# Side-chain substitutions in a nanobody designed against an SMc04008-like protein

The target was the SMc04008-like domain-containing protein from an unclassified Erythrobacter.

Target sequence: MTDQTDPLDSLDDEVAAAAFRRLVRHLRHRHDAQNIELMGLAGFCRNCLADWIRDAGYDGEKAQARELIHGMPMDEWKATKQQPATQEQIEAMEKSLTKNRADLR

Starting nanobody, numbered sequentially like the target: EVQLVESGGGLVQTGGSLRLSCTASGSIKSLAITGWYRQVPGTQYELVAGILLSVKTMYEDSVKGRFTISRDNAKNTLYLQMNSLKPEDTGMYYCAGLDLDDQDYSWGQGTQVTVSS

Predicted structure:
């Protein structure tokens, strides 16, 4: 039996999609926030969003989904936007991952 | 992209042992964090055992002393030795790891462990 009480499930798809696109573009702009930092803070990152659209039915391969979310091929992102992880970022991510659930990755 | 494939699950009686294996398609050394997660029926996923900061191991409290995680870089494989198994250990076990170069997380498809009372 589907639980119909969560108001989020009633949000109009067009509104949700517009907000999602705004989120993605904002994350592209804020490239100073590294994927590993997002993982440490909230247990998900841009790569997770790419996984989520594939889970939701996007027909592209993993690399295409990554490119769609990041706004460029991942090789270019790694060369021009990504910074090497610091020890502190790794530790923060490790602590954060102990709190994750597969349905919230 | 590193792909992970689990094996070694099965049906075992209480008190028995199993050894899970997880083979990586790329170099497992590129994964800063590697670990085994499980989903016990009706529950959330939880970290069972992990190798953190290359040399530090970590275990969920209920498995300490019974489970041992290890990694063989030459064989590109992560292991979970599970001893003194209990019915509450029943669940789907997943190998997972984070590739720091890509800052991307990979999961295997899982292997079922069933412990009969």
């Amino acid at each position: 039996m589907t639980d119909q009480t969560d108001p989020l499930d009633s949000l109009d798809d067009e509104v949700a999609a517009a907000a999602f696109r705004r989120l993605v573009r904002h994350l592209r702009h804020r490239h100073d926030a590294q994927n590993i930092e997002l993982m440490g803070l909230a247990g998900f990152c841009r790569n997770c969003l790419a996984d989520w659209i594939r889970d939701a039915g996007y027909d592209g391969e993993k690399a295409q989904a990554r490119e769609l979310i990041h706004g460029m091929p991942m090789d270019e992102w790694k060369a021009t936007k990504q910074q090497p992880a610091t020890q502190e970022q790794i530790e923060a991510m490790e602590k954060s991952l102990t709190k994750n659930r597969a349905d919230l990755r | 992209e590193v792909q992970l494939v689990e094996s070694g699950g099965g049906l075992v009686q209480t008190g028995g042992s199993l050894r899970l294996s997880c083979t990586a398609s790329g170099s497992i050394k590129s994964l800063a964090i590697t670990g085994w997660y499980r989903q016990v029926p009706g529950t959330q996923y939880e970290l069972v055992a992990g190798i953190l900061l290359s040399v530090k191991t970590m275990y969920e409290d209920s498995v300490k002393g019974r489970f041992t995680i290890s990694r063989d870089n030459a064989k590109n494989t992560l292991y979970l030795q599970m001893n003194s198994l209990k019915p509450e250990d029943t669940g789907m076990y997943y190998c997972a790891g984070l590739d720091l170069d890509d800052q991307d997380y990979s999961w295997g498809q899982g292997t079922q462990v069933t412990v009969s009372s």

All structures and binding effects described here, however plausible, were computed and not measured.

1. The first mutant carried Gln103Asn in the binder's CDR3. The glutamine hydrogen-bonded to the target's backbone at Asn35, Ile36 and Gln83 and packed against Ile36 and Gln82, while its own backbone bonded to Asn47. The substitution was expected to lower affinity for the target. No reliable binding arrangement emerged, so the reason is uncertain, but asparagine may have been too short for those bonds and too polar to compensate by packing.

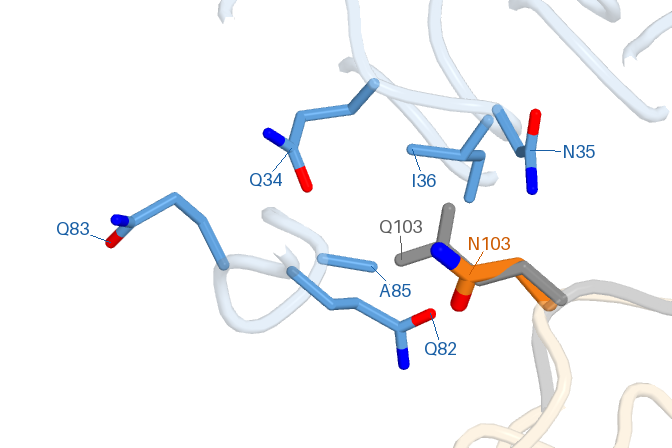
Gln103Asn beside target Asn35, Ile36, Gln82 and Gln83, with the old side chain gray, the new one orange and target residues blue. Throughout, dashed lines are the polar contacts of just the one model drawn; some don't hold up in repeat predictions, and the text doesn't count them.

2. Met58His/Tyr105Trp changed a CDR2 residue lying against target Thr98 and a CDR3 residue lying against target Leu97. This mutant's predicted affinity increased, and it became the parent sequence, the best design so far and the basis for further substitutions. His58 made no lasting contact, while Trp105 touched target Met39, Met93 and Leu97. The larger ring plausibly covered more of this hydrophobic patch, but neither substitution could be credited alone.

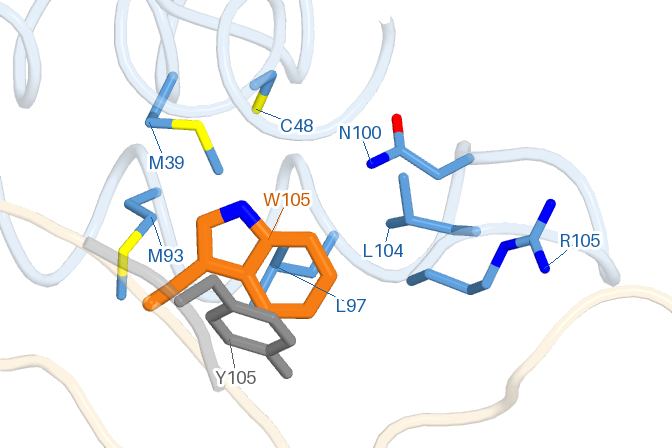
Tyr105Trp with target Met39, Met93 and Leu97.

3. Asp102Glu lengthened a CDR3 residue that formed a salt bridge with target Lys78 and a backbone hydrogen bond with target Asn47. The prediction was no real difference in affinity, and the parent sequence stayed. Glutamate paired with both Arg66 and Lys78 of the target, but the backbone bond disappeared, as did the salt bridge from binder Asp104 to target Lys62. Gains and losses may have cancelled.

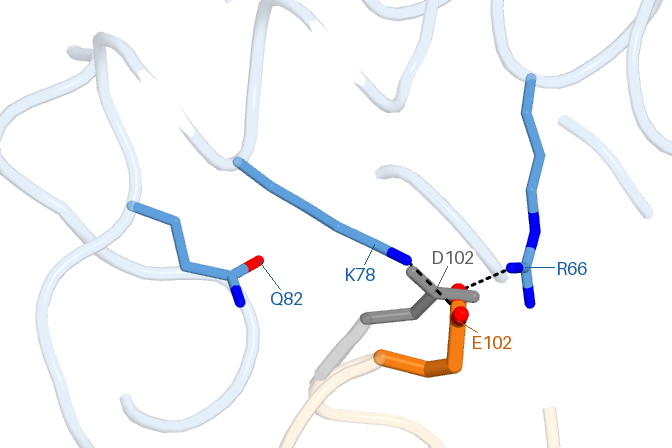
Asp102Glu with target Arg66, Lys78 and Gln82.

4. Leu53Gln/Trp105Tyr replaced a CDR2 leucine resting on target Gln87 and the tryptophan covering target Met39, Met93 and Leu97. The modelled complex was about as tight as with the parent sequence, which was retained. Gln53 only grazed target Gln87 and Ile90, and Tyr105 kept Met93 and Leu97. Either aromatic ring seemed serviceable, a reason for caution in attributing the earlier gain to tryptophan, although the two substitutions here could have masked each other.

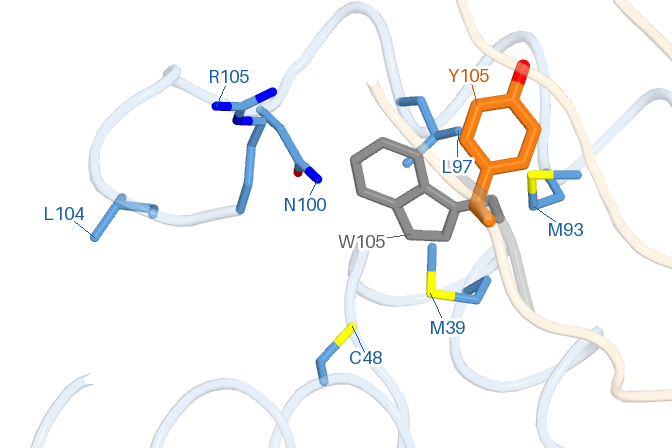
Trp105Tyr with target Met39, Met93 and Leu97.

5. Leu100Asn altered a CDR3 residue packed against target Ile90. This mutant was predicted to be a worse binder than the parent sequence and was set aside. Asparagine made only glancing contact with target Gln82, Ala85 and Ile90. Leucine and isoleucine shield each other's hydrocarbon surfaces from water, and a small polar amide was probably a poor replacement in that pairing.

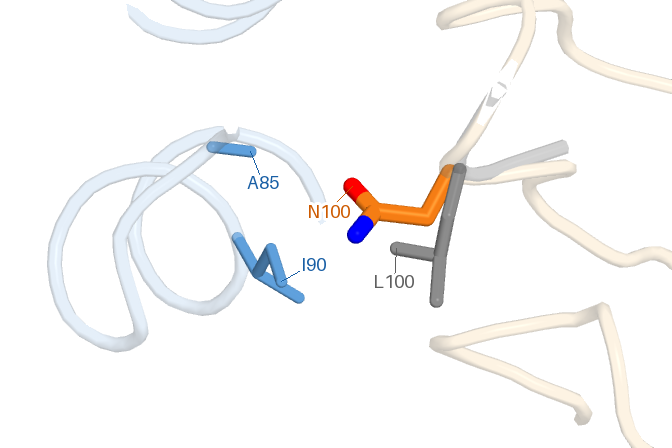
Leu100Asn with target Ala85 and Ile90.

6. Leu98Val shortened a CDR3 side chain that touched target Ile36, Ile90 and Met93. The substitution was expected to raise affinity and was carried forward. Valine kept only Met93, but the binder shifted. Its Ile33 gained a backbone hydrogen bond to target Glu94 and packing on Leu97, while its Tyr37 and Leu47 lost contacts along the same helix. The smaller residue may have let the binder settle into a better overall fit.

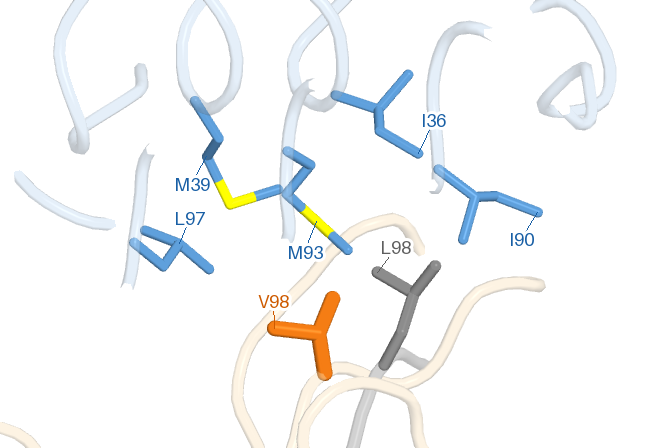
Leu98Val with target Ile36, Ile90, Met93 and Leu97.

7. Trp105Pro replaced a binder residue that now packed on target Leu97 and hydrogen-bonded through its backbone to target Lys62. Predicted affinity decreased sharply, and the parent sequence stood. Proline touched only target Met39, and the binder moved, breaking the hold of its Ile33 on target Glu94 and Leu97. Proline lacks a broad aromatic face and restricts the backbone, and either feature could have disrupted the loop's fit.

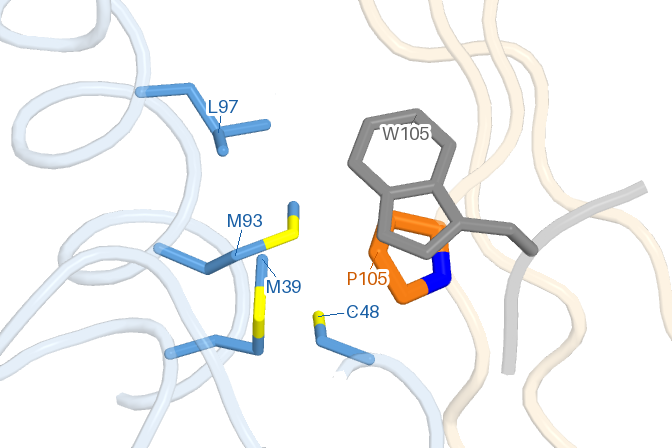
Trp105Pro with target Met39, Met93 and Leu97.

8. Asp104Trp changed a CDR3 aspartate that packed against and hydrogen-bonded to target Asn47 and formed a salt bridge with target Arg66. The prediction pointed to a loss in affinity, so the substitution was dropped. Tryptophan spread over target Met39, Cys45, Asn47 and Cys48 but made neither polar interaction. The extra buried surface apparently did not make up for losing a compact polar group.

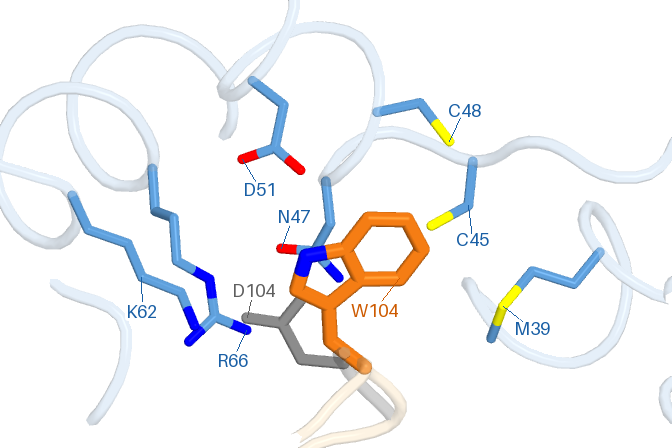
Asp104Trp with target Met39, Cys45, Asn47, Cys48 and Arg66.

9. Asp104Leu put a branched hydrocarbon in place of the same aspartate, the partner of target Asn47 and Arg66. The modelled complex was much looser than with the parent sequence, which was kept. Leucine touched only Asn47, and the binder shifted so that its Ile33 left target Glu94 and Leu97. Leucine resembles aspartate in outline, but its nonpolar tip probably suited these polar neighbors badly.

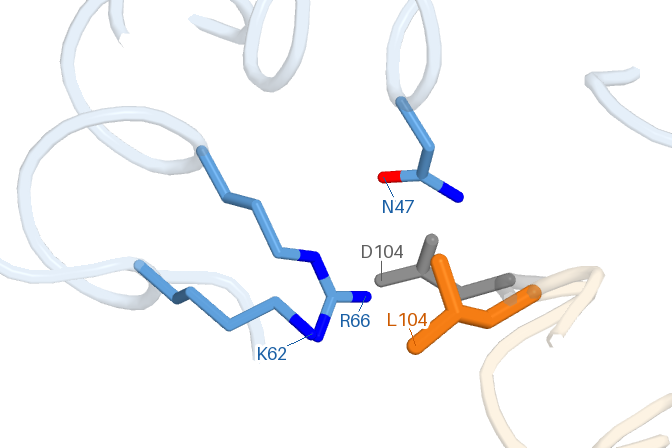
Asp104Leu with target Asn47, Lys62 and Arg66.

10. Asp104Glu kept the negative charge facing target Asn47 and Arg66 and added one methylene group. The mutant was predicted to be a far worse binder than the parent sequence and was discarded. Glutamate formed salt bridges with target Lys62 and Arg66 but lost Asn47, and the binder again shifted, costing its Ile33 the backbone bond to target Glu94 and the contact with Leu97. Charge alone seemed insufficient, and the longer reach may have displaced the loop.

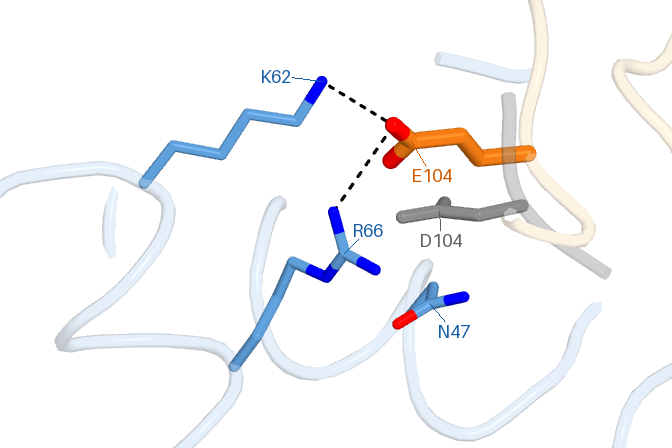
Asp104Glu with target Asn47, Lys62 and Arg66.

11. Asp104Asn preserved the size of the residue facing target Asn47 and Arg66 but removed its charge. The substitution was expected to leave affinity essentially intact, and the parent sequence retained aspartate. Asparagine packed against both target residues without the original hydrogen bond or salt bridge, while binder Asp102 took over the pairing with Arg66. This suggested that a short polar side chain mattered more than charge, at least with another acid nearby.

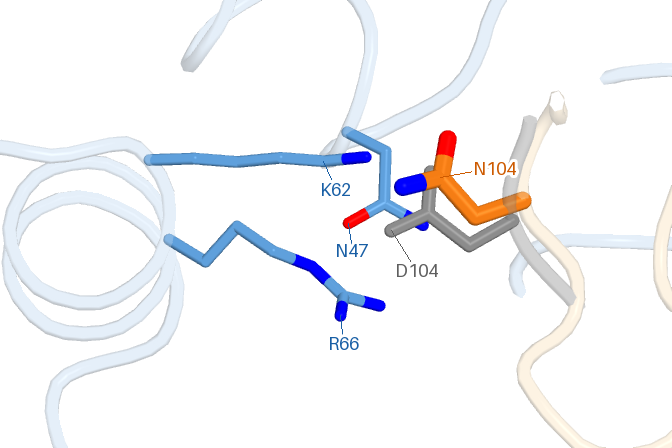
Asp104Asn with target Asn47, Lys62 and Arg66.

12. Leu52Met changed a CDR2 residue packed against target Glu94. Predicted affinity increased, and this mutant became the parent sequence. Methionine touched the same residue, and the only addition was a distant salt bridge from binder Glu1 to target Lys62. A flexible, unbranched chain may have lain more comfortably along the glutamate, but the contacts offered no clear explanation.

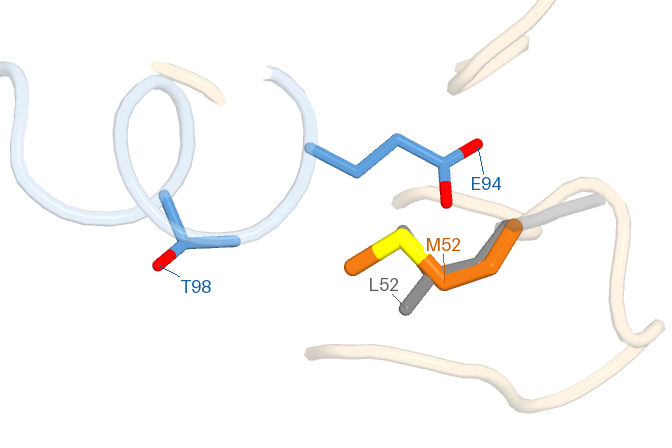
Leu52Met with target Glu94 and Thr98.

13. Gln103Ile replaced the binder glutamine that hydrogen-bonded to the target's backbone at Ile36 and Gln83 and packed on Ile36 and Gln82. The computed affinity showed no real difference, so glutamine stayed. Isoleucine packed against target Asn35 and Ile36 and kept the main-chain bond to Asn47. Hydrophobic packing apparently could stand in for the side-chain hydrogen bonds, whereas asparagine, tried earlier, may have supplied neither well.

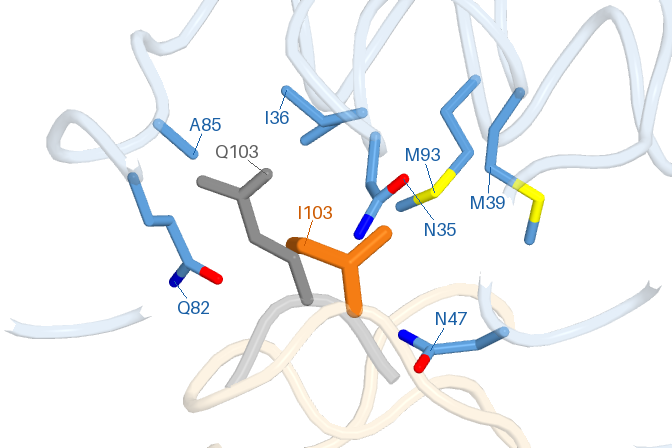
Gln103Ile with target Asn35, Ile36, Asn47 and Gln82.

14. Asp104Gln introduced a longer, neutral amide where aspartate engaged target Asn47 and Arg66. The complex was predicted to be much looser than with the parent sequence, and the mutant went no further. Glutamine packed on both residues and hydrogen-bonded to Arg66, but the neighboring binder Trp105 lost its backbone bond to target Lys62. Since asparagine had been tolerated and glutamate had not, extra length was the likely common fault.

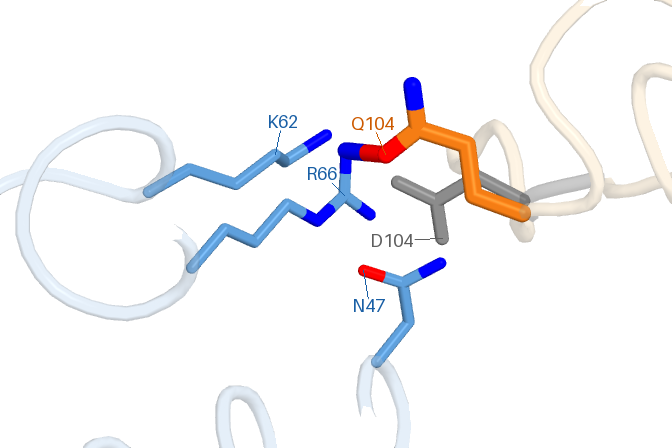
Asp104Gln with target Asn47, Lys62 and Arg66.

15. Leu53Ala/Asp102Ser trimmed two binder residues, a leucine whose backbone bonded to target Glu94 and an aspartate paired with target Lys78. This mutant was a worse binder in the prediction, leaving the parent sequence unchanged. Alanine kept the backbone bond, while serine lost the salt bridge and only brushed target Asn47 and Gln82. The missing charge pair was a plausible cause, though the smaller side chain at position 53 could also have contributed.

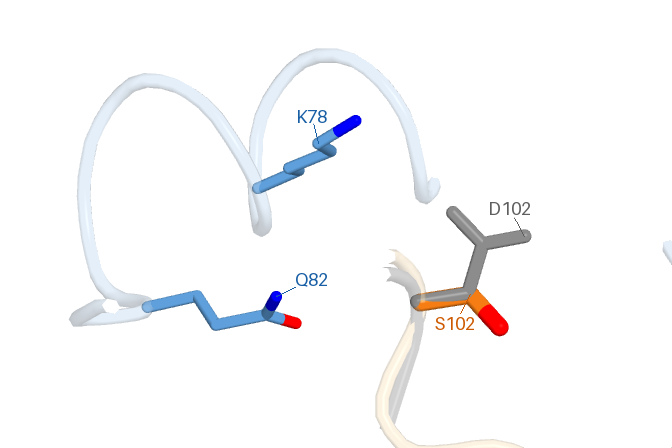
Asp102Ser with target Lys78 and Gln82.

16. Ile33Leu moved the branch point of a CDR1 side chain that packed on target Glu94 and Leu97, at a position whose backbone also bonded to Glu94. The substitution was expected to raise affinity and entered the parent sequence. Leucine kept all these contacts. Elsewhere, binder Gln44 reached target Asn100 and binder Gln103 regained its bond to the backbone of target Asn35, while binder Glu1 and Leu47 lost contacts. A subtly better fit against the helix was possible, but the local contacts did not account for the gain.

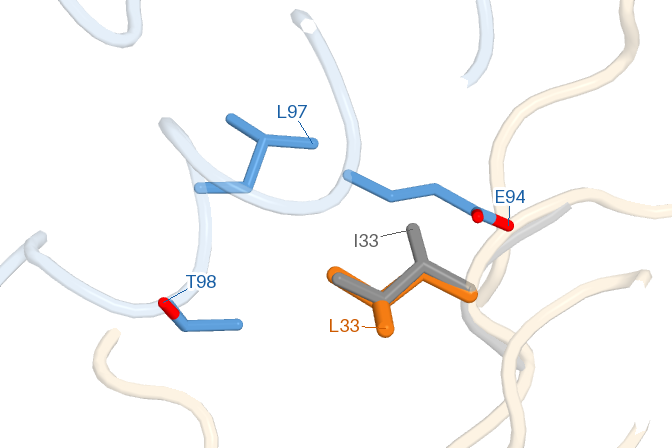
Ile33Leu with target Glu94, Leu97 and Thr98.

17. Leu53Met/Asp102Phe changed the binder leucine, now packed on target Ile90 and backbone-bonded to Glu94, along with the aspartate paired with target Lys78. Predicted affinity decreased, and neither substitution was kept. Methionine preserved the leucine's contacts. Phenylalanine traded the salt bridge for packing on target Arg66, Met74 and Lys78 and a backbone bond to Asn47, and the binder's framework lost contacts with target Asn100 and Ala102. Removing the acid from a basic neighborhood may have been costly, though its effect was not isolated.

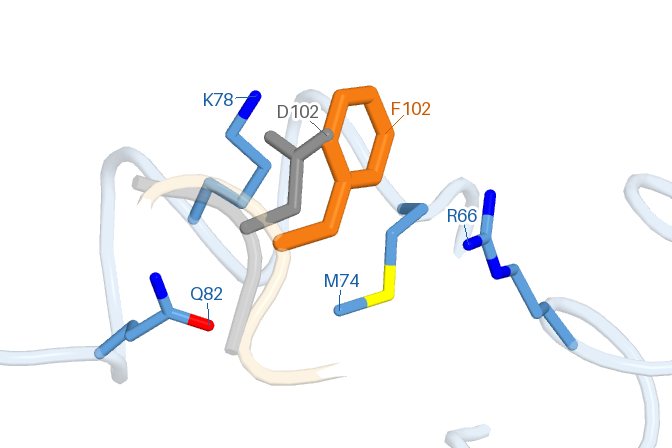
Asp102Phe with target Arg66, Met74 and Lys78.

18. Leu53Gly removed the binder side chain that lay against target Ile90, at a position whose backbone bonded to Glu94. The prediction was a large loss in affinity, so leucine remained. Glycine kept the bond but lost Ile90, and binder Thr43 and Gln44 let go of target Ala102 and Asn100, respectively. Because glutamine had been tolerated in an earlier double mutant with little packing, glycine's backbone flexibility may have mattered as well as the missing side chain.

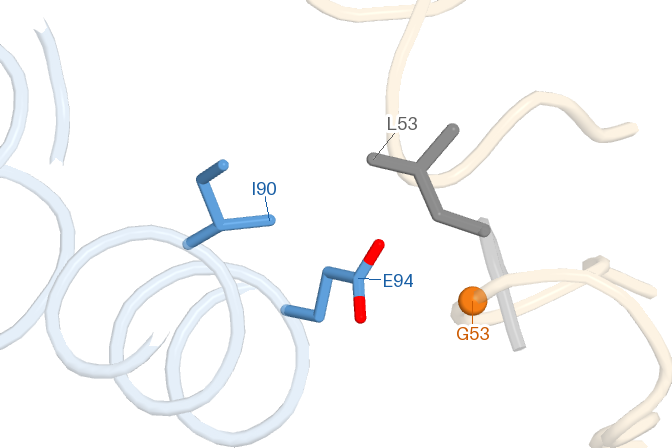
Leu53Gly with target Ile90 and Glu94.

19. Asp104Gly deleted the binder side chain that engaged target Asn47 and Arg66. The modelled complex was looser than with the parent sequence, which stayed in place. Glycine scarcely reached target Met39, Asn47 or Arg66. Binder Asp102 picked up Arg66, as it had in the asparagine mutant, but this time that was not enough. The site seemed to need a short polar group actually filling it.

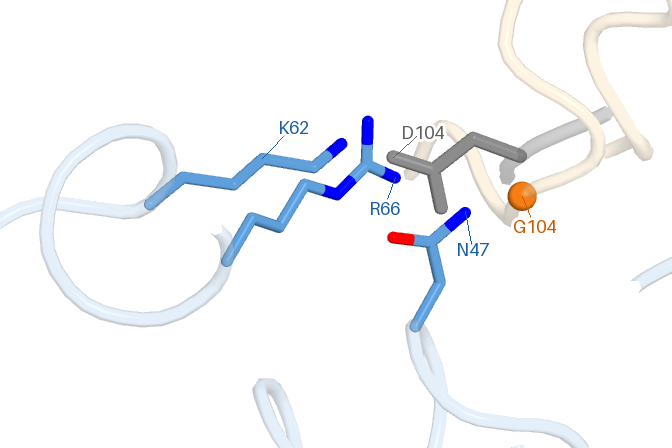
Asp104Gly with target Asn47, Lys62 and Arg66.

The best design overall was mutant 16, which carried Ile33Leu/Leu52Met/Met58His/Leu98Val/Tyr105Trp. It was predicted to bind far better than the starting nanobody, with a confidently modelled interface.

Final sequence: EVQLVESGGGLVQTGGSLRLSCTASGSIKSLALTGWYRQVPGTQYELVAGIMLSVKTHYEDSVKGRFTISRDNAKNTLYLQMNSLKPEDTGMYYCAGVDLDDQDWSWGQGTQVTVSS

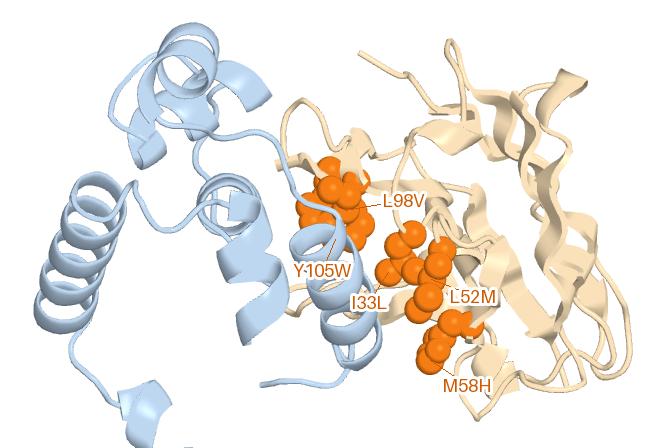
The whole final complex, with the target pale blue, the binder pale orange and side chains that differ from the start shown as orange spheres.

Along the target helix bearing Ile90, Met93, Glu94 and Leu97, the predictions favored well-fitted nonpolar side chains on the binder: leucine at 33, 53 and 100, methionine at 52, valine at 98 and an aromatic ring at 105. The backbones of binder residues 33 and 53 also bonded to target Glu94. The gains from single substitutions all came from modest changes of shape here, including one that made the side chain smaller. His58 ended up against target Thr98, although its own contribution was never separated.

On the polar part of the target, the predictions favored a short polar residue at binder position 104, aspartate or asparagine, beside target Asn47 and Arg66. Position 103 accepted glutamine, which reached the target's backbone, or isoleucine, which packed on target Ile36. At 102, either acid served opposite target Lys78, and the evidence against neutral residues came only from double mutants. Binder Asp101 also paired with Lys78, and framework residues met the target's loop around Ala102, but these positions were not varied.

The predictions argued most strongly against glycine at binder position 53, proline at 105, and glutamate, glutamine or leucine at 104. They also disfavored asparagine at 100 or 103 and tryptophan or glycine at 104. Overall, they favored side chains of the length and shape that suited each site over those that merely added contacts or salt bridges.